# Mutating a minibinder against a YopX family protein

The surface in question belongs to a YopX family protein from *Mammaliicoccus sciuri*. It combines a loop bearing leucine and phenylalanine, strands carrying acidic side chains, and a short polar helical stretch. A 67-residue minibinder covers it.

Target: MKNYKAFLRDWNKTVDVAEINFYDQTITWIDYDVWTKEHVKEIESFDDVEIMEPTGLMDNNDKYIYTKDIALDLFSNEYGEIVYKEGAYYLKVGEWYELLSDVNHSIKVHGNIFENKDLLGGR

Starting binder: SLESLFPPEALDVVANGFRDRRHLRAALRHWGRKQGLDASRIPVEVPDDPEERVEAFLRSVAALLAQ

Folding the sequences together gives this model.
Amino acid sequence: MKNYKAFLRDWNKTVDVAEINFYDQTITWIDYDVWTKEHVKEIESFDDVEIMEPTGLMDNNDKYIYTKDIALDLFSNEYGEIVYKEGAYYLKVGEWYELLSDVNHSIKVHGNIFENKDLLGGR
Amino acid sequence: SLESLFPPEALDVVANGFRDRRHLRAALRHWGRKQGLDASRIPVEVPDDPEERVEAFLRSVAALLAQ
């Protein structure tokens, strides 16, 4: 089963989501405590995270693709954002959209809009 | 040569990664758009043989550049 990912604003990092509690509006993720050498379940409010939805598709490196990922298009050498729009997932490059299932084999995920936004803005 | 216009990784996708014509057309459209060219009228072929598929893609690129 494909997991969700989340960007944790207070931690400034992207993690795999272990649980989503819609009633409490929280997620959990598993942290490794290097001091105790144990895995610890951490809880975050929806207000403190950015949820990244699984698209169900893999990129050219067999890496699962999530919404808000940034991917490089091998044919245009441009970066795009993975977005959900009107019932489907797309690669968005500037104002241009391409259905993700048409291009997933020709892109590589390089980051996400929270950690790597500069890839989209420039150059 | 036309091959030099693409990183080897992209041509490997053409040879080994594409499933059908829509994938090849999207690749040609993305490359063409970056060049300021409209690929919508360019015929695309998807031969079964990987080397022939790369050759077909490059013929489509040549056709795009010639229009």

At the outset, binder residues F6, A10, V13, V14, F18, A27, W31 and F57 surround the target's F75, while R22, R29 and K34 pair with its D102, E98 and E78.

All structures and binding outcomes here are computed, not measured. Each round mutates the parent sequence, the best binder up to that point.

## Round 1: A10L + R29L + H30Y + R33L

In simulations of the complex, this variant is predicted to bind far less favorably than the parent sequence. It has no reliable modelled position, so its contacts are unknown. The mutations remove R29's salt bridge to target E98 and replace H30, which hydrogen bonds to target D73 and E98. Greasier side chains plausibly suit that acidic patch poorly.

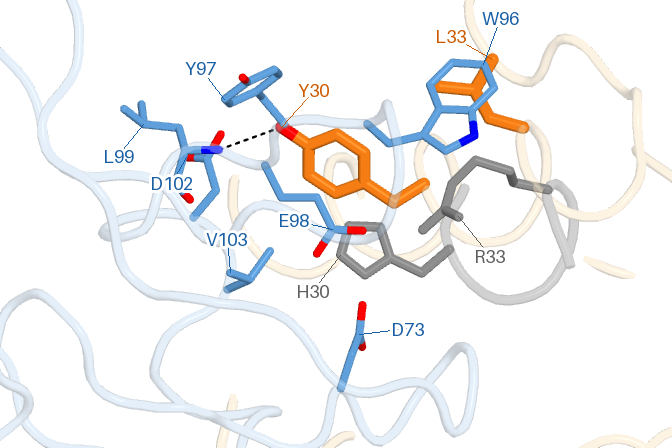
H30Y and R33L near target D73, W96 and E98, with old side chains gray, new ones orange and target residues blue. The close-ups each come from a single predicted structure, whose polar contacts are dashed; the description keeps to bonds found in a majority of the models.

## Round 2: E9W + A27L

These mutations shift predicted binding very unfavorably, and the binder cannot be placed with confidence. Tryptophan cannot keep E9's salt bridge to target K108, and leucine may crowd target F75, which A27 touches. Either could be responsible.

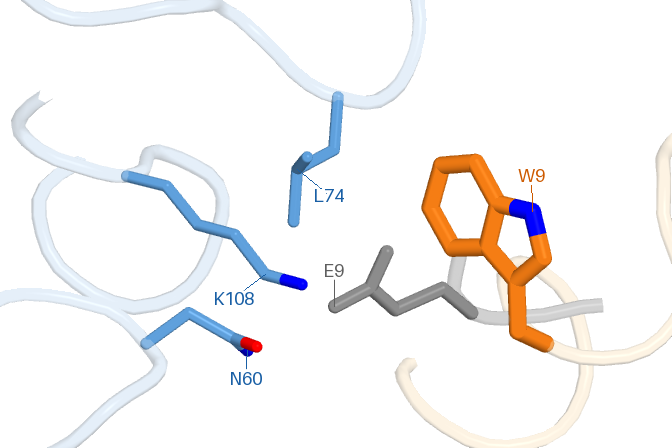
E9W with target N60, L74 and K108.

## Round 3: A10G + A27E + R33E + F57L

Binding of this variant is predicted to be far weaker than the parent's, with no dependable geometry. A10, A27 and F57 all contact target F75, so the mutations probably thin its nonpolar surroundings and put a charge beside it. R33E also adds acid near an acidic surface.

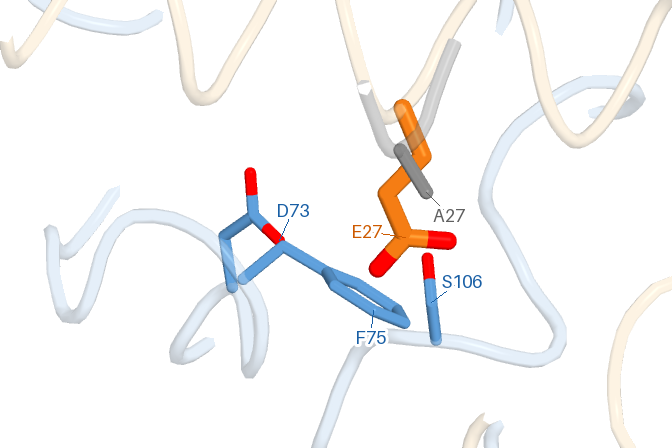
A27E, overlaid on the parent's pose, with target D73, F75 and S106.

## Round 4: E9L + R29M + H30F + K34E

With these in place, modelled binding is much weaker, and the arrangement is uncertain. The binder gives up the charges that paired with target K108, E98 and E78, along with H30's hydrogen bonding. E34 may also repel target E78.

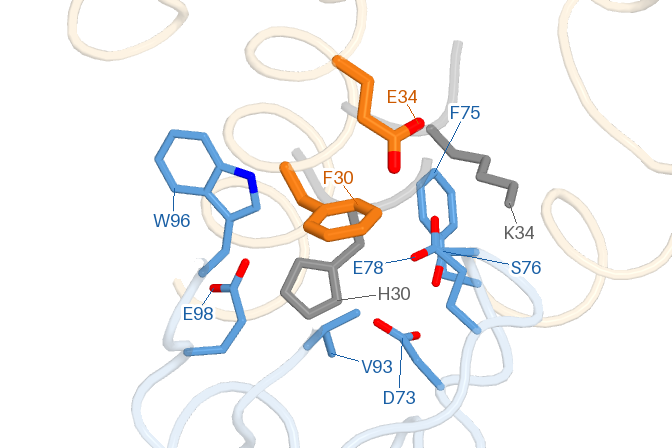
H30F and K34E with target D73, S76, E78 and E98.

## Round 5: A10I + G17A + R22M + R33A

Predicted binding drops sharply. No trustworthy complex emerges, but the mutations remove R22's salt bridge to target D102, shorten the side chain lying on target W96, and add bulk beside target L74 and F75. Their effects cannot be separated.

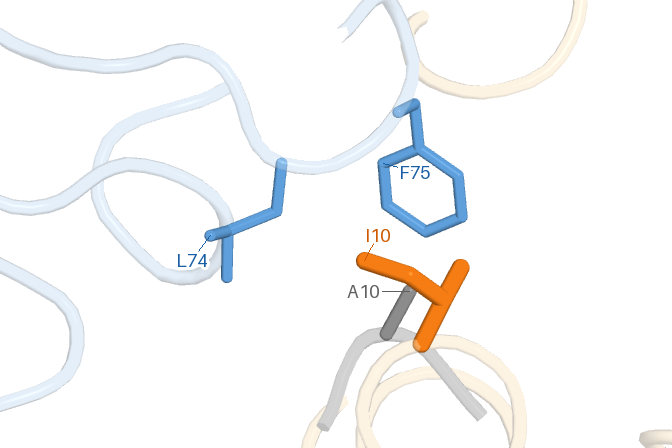
A10I with target L74 and F75.

## Round 6: P7R

This mutation is a predicted improvement on the parent sequence. Proline, in the binder's opening loop, only grazes target L74. Arginine lies against that leucine and hydrogen bonds to target N77, a natural fit for a long side chain with a nonpolar stem and polar tip. Although E9 stops packing against target K108, P7R is carried forward.

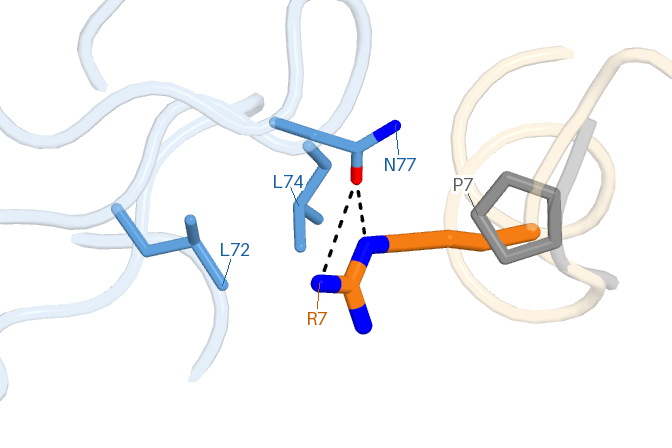
P7R with target L72, L74 and N77.

## Round 7: F18R + R29G

This variant is predicted to bind more favorably than its parent. F18, in the loop after helix 1, rests on target H105 in the parent. Arginine keeps that contact and adds a hydrogen bond to the target's S101 backbone. This may outweigh the losses: G29 cannot pair with target E98, and binder H23 lets go of S101 and D102. Both mutations are kept.

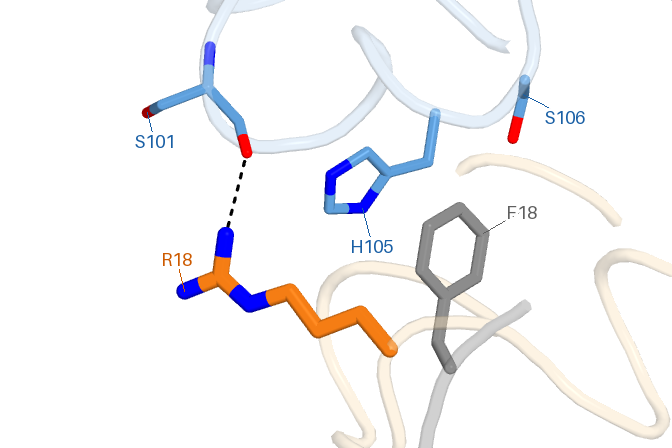
F18R with target S101, H105 and S106.

## Round 8: V13S + R19Q + G29R + H30R

Together, these shift computed binding favorably. Restoring R29 recovers the salt bridge to target E98, and R30 forms one with target D73, where histidine offered a hydrogen bond. Q19 engages target H105 and S106, whereas R19 had no lasting contact. Binder R18 turns from S101 to pair with target D62.

Better charge matching plausibly offsets looser packing on target F75 from S13 and W31, and K34's lost salt bridge. This becomes the parent sequence.

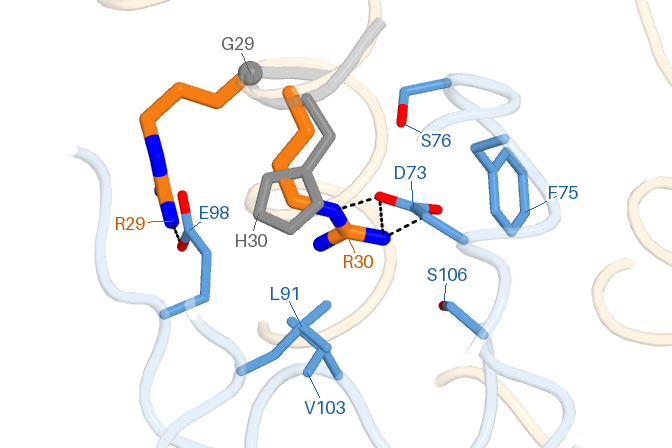
H30R and G29R with target D73, E98, V103 and S106.

## Round 9: R7K + A10F + R18Q + K34L

This variant's predicted binding is weaker than the parent's. K7 misses the hydrogen bond to target N77, Q18 trades the D62 salt bridge for a hydrogen bond, and L34 loses the bond to the target's S76 backbone. F10 touches target F75 while binder V14 and F57 lose it, suggesting that the new ring displaces its neighbors.

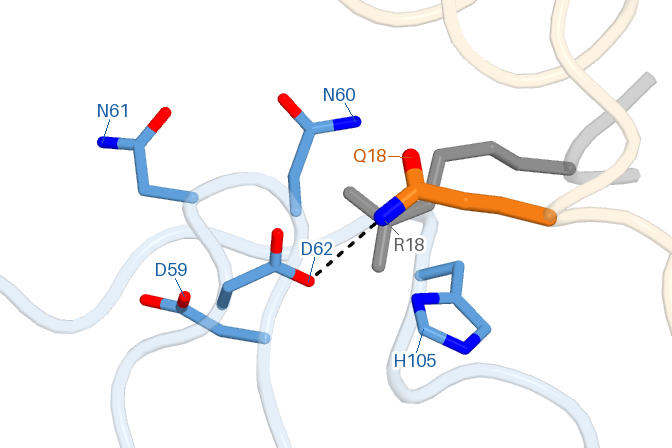
R18Q with target N60, D62 and H105.

## Round 10: A10V + R30K

With this pair, binding is predicted to be far weaker. The contacts hardly explain so large a fall: V10 still touches target L74 and F75, and K30 still pairs with target D73. Binder V14 does lose F75, and Q19 loses target S106, so even conservative changes may disturb the fit.

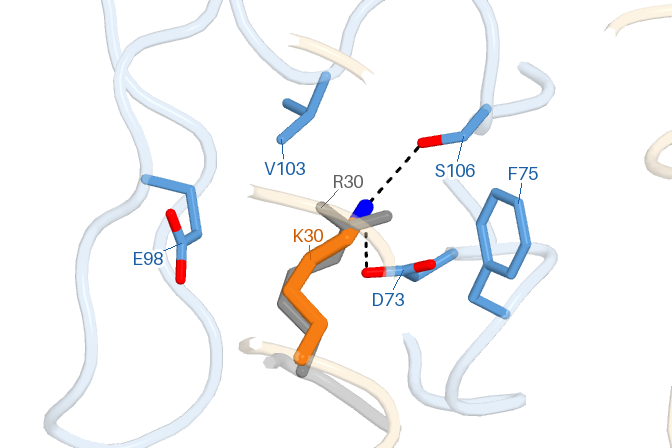
R30K with target D73, E98, V103 and S106.

## Round 11: R22Q + H23Q + A26S + D49G

Modelled binding rises, for reasons the contacts leave unclear. Q22 gives up the salt bridge to target D102, Q23 repeats histidine's contacts with target S101 and D102, S26 only brushes the surface, and G49 makes no lasting contact. Binder R30 gains a hydrogen bond to target S106, but R18 and Q19 lose backbone-mediated bonds. All four mutations join the parent sequence.

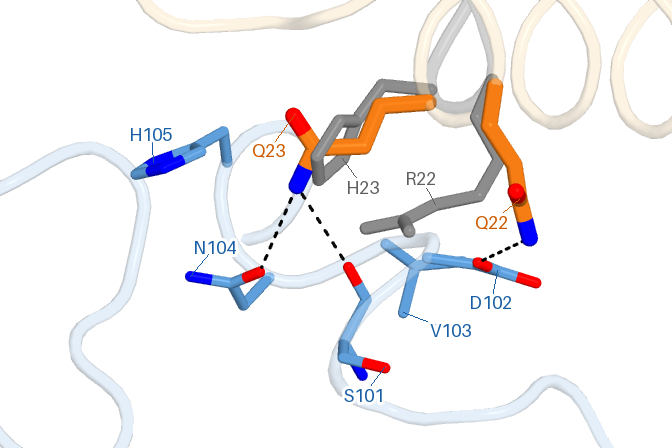
H23Q and R22Q with target S101, D102 and H105.

## Round 12: R7S + Q19S

The prediction is essentially unchanged, so the parent stays. The short serines lose the hydrogen bonds to target N77 and S106 and scarcely reach L74 and H105. New contacts, including binder N16's bond to target N60, may compensate. Despite round 6, arginine at position 7 appears dispensable in this setting.

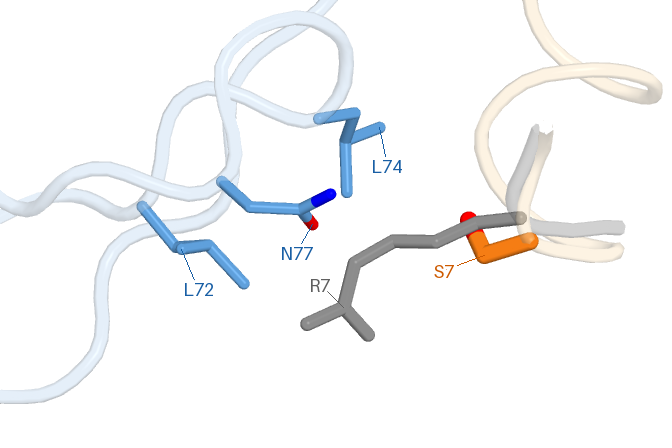
R7S with target L72, L74 and N77.

## Round 13: A10M + Q23H + S26N + R29N

In simulation, this variant is predicted to bind far less favorably. H23 adds a hydrogen bond to target N104 and N26 adds one to target E98, but N29 abandons the E98 salt bridge. Round 7 tolerated that loss, which casts suspicion on M10: once more, a larger residue here coincides with binder V14 leaving target F75.

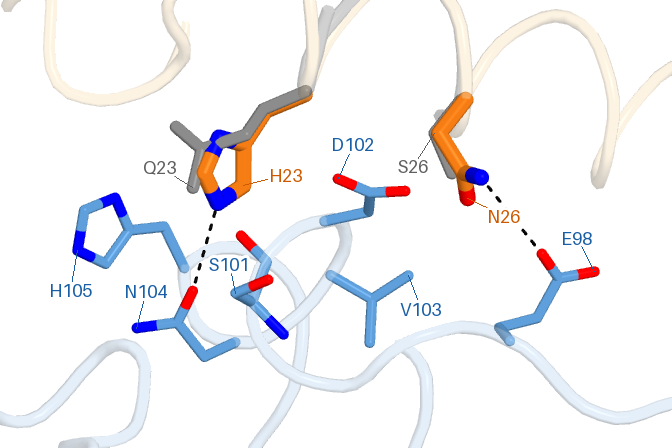
Q23H and S26N with target E98, D102, N104 and H105.

## Round 14: A10P + F57W

These mutations shift predicted binding sharply downward, leaving no credible placement. Both original residues touch target F75. Proline may distort helix 1, and tryptophan may overfill the space beside helix 3.

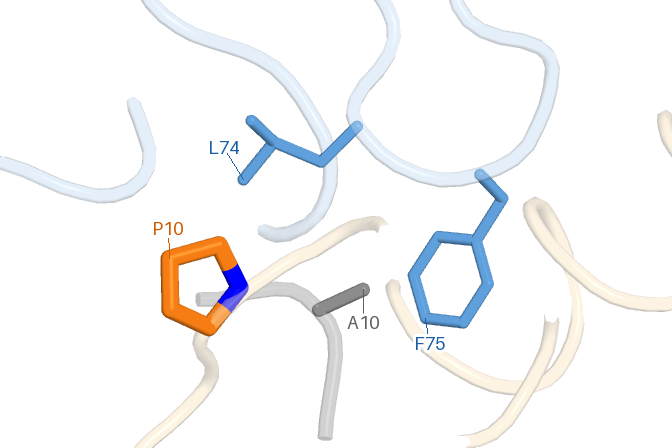
A10P, overlaid on the parent's pose, with target L74 and F75.

## Round 15: F6T + S26N + R30Y + F57Y

Computed binding for this variant is far weaker than the parent's, and its position is unresolved. Y30 cannot keep the salt bridge to target D73. Around target F75, F6T removes an aromatic ring and F57Y adds a hydroxyl, both likely poor matches for a nonpolar partner.

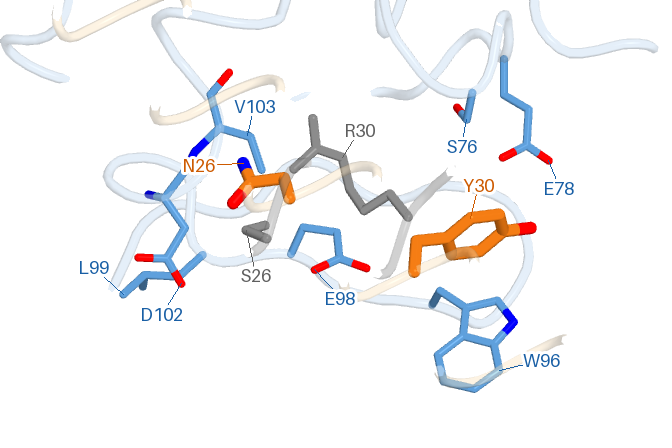
R30Y and S26N, overlaid on the parent's pose, with target W96, E98, D102 and V103.

## Round 16: A27Y

With this single mutation, predicted binding is much weaker. Tyrosine on helix 2 retains alanine's contact with target F75 and extends to target S106, while binder Q19 loses its bond to that serine. The site probably has little room for a ring, which would also fit the losses with leucine and glutamate here.

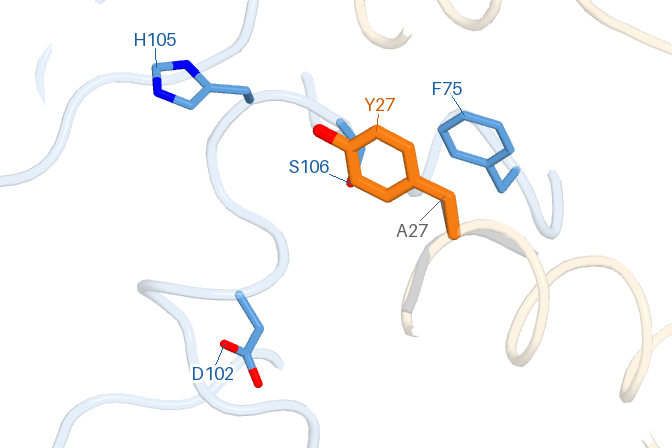
A27Y with target F75, H105 and S106.

## Round 17: R30Y + W31M

Expected binding falls steeply, and no reliable pose remains. R30 pairs with target D73 and hydrogen bonds to S106, while W31 lies against target F75. Losing the charge, the large ring or both could explain the result.

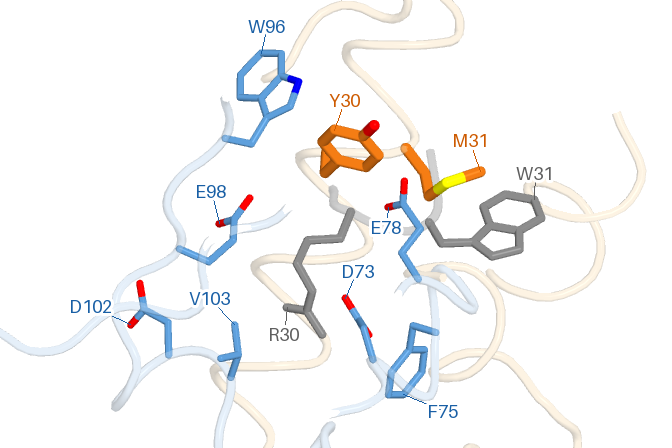
R30Y and W31M, overlaid on the parent's pose, with target D73, F75 and E98.

## What this target wants

The best design comes from round 11 and differs from the start by P7R + V13S + F18R + R19Q + R22Q + H23Q + A26S + H30R + D49G. Its interface is confidently modelled, and its predicted binding is far better.

Final binder: SLESLFRPEALDSVANGRQDRQQLRSALRRWGRKQGLDASRIPVEVPDGPEERVEAFLRSVAALLAQ

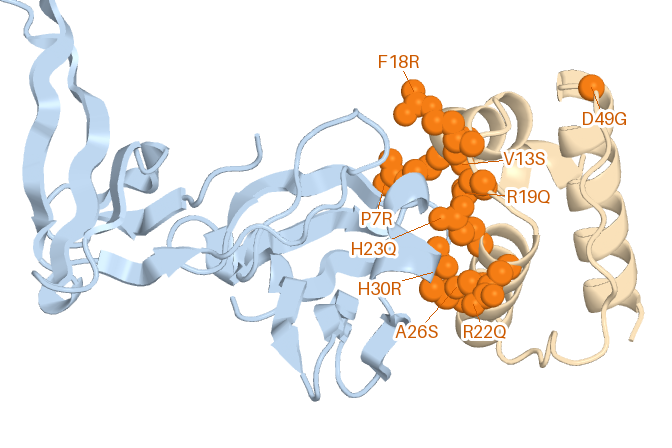
The final complex, with the target pale blue, the binder pale orange and mutated side chains as orange spheres.

The predictions favor a snug nonpolar pocket for target F75, built from binder F6, V14, W31 and F57, with small alanines at 10 and 27. Every variant replacing either alanine fares worse, though only A27Y is tested alone.

Around that pocket, they favor complementary charges: binder R18 for target D62, R30 for D73, R29 and R33 for E98, and E9 for K108. Binder K34 bonds to the target's S76 backbone, and glutamines at 19 and 23 suit its polar helical stretch. Positions 7 and 19 also tolerate serine together.

The predictions argue against bulk at 10 or 27, a phenylalanine or tyrosine at 30, and stripping positive charge from helix 2 where it faces the target's acidic strands.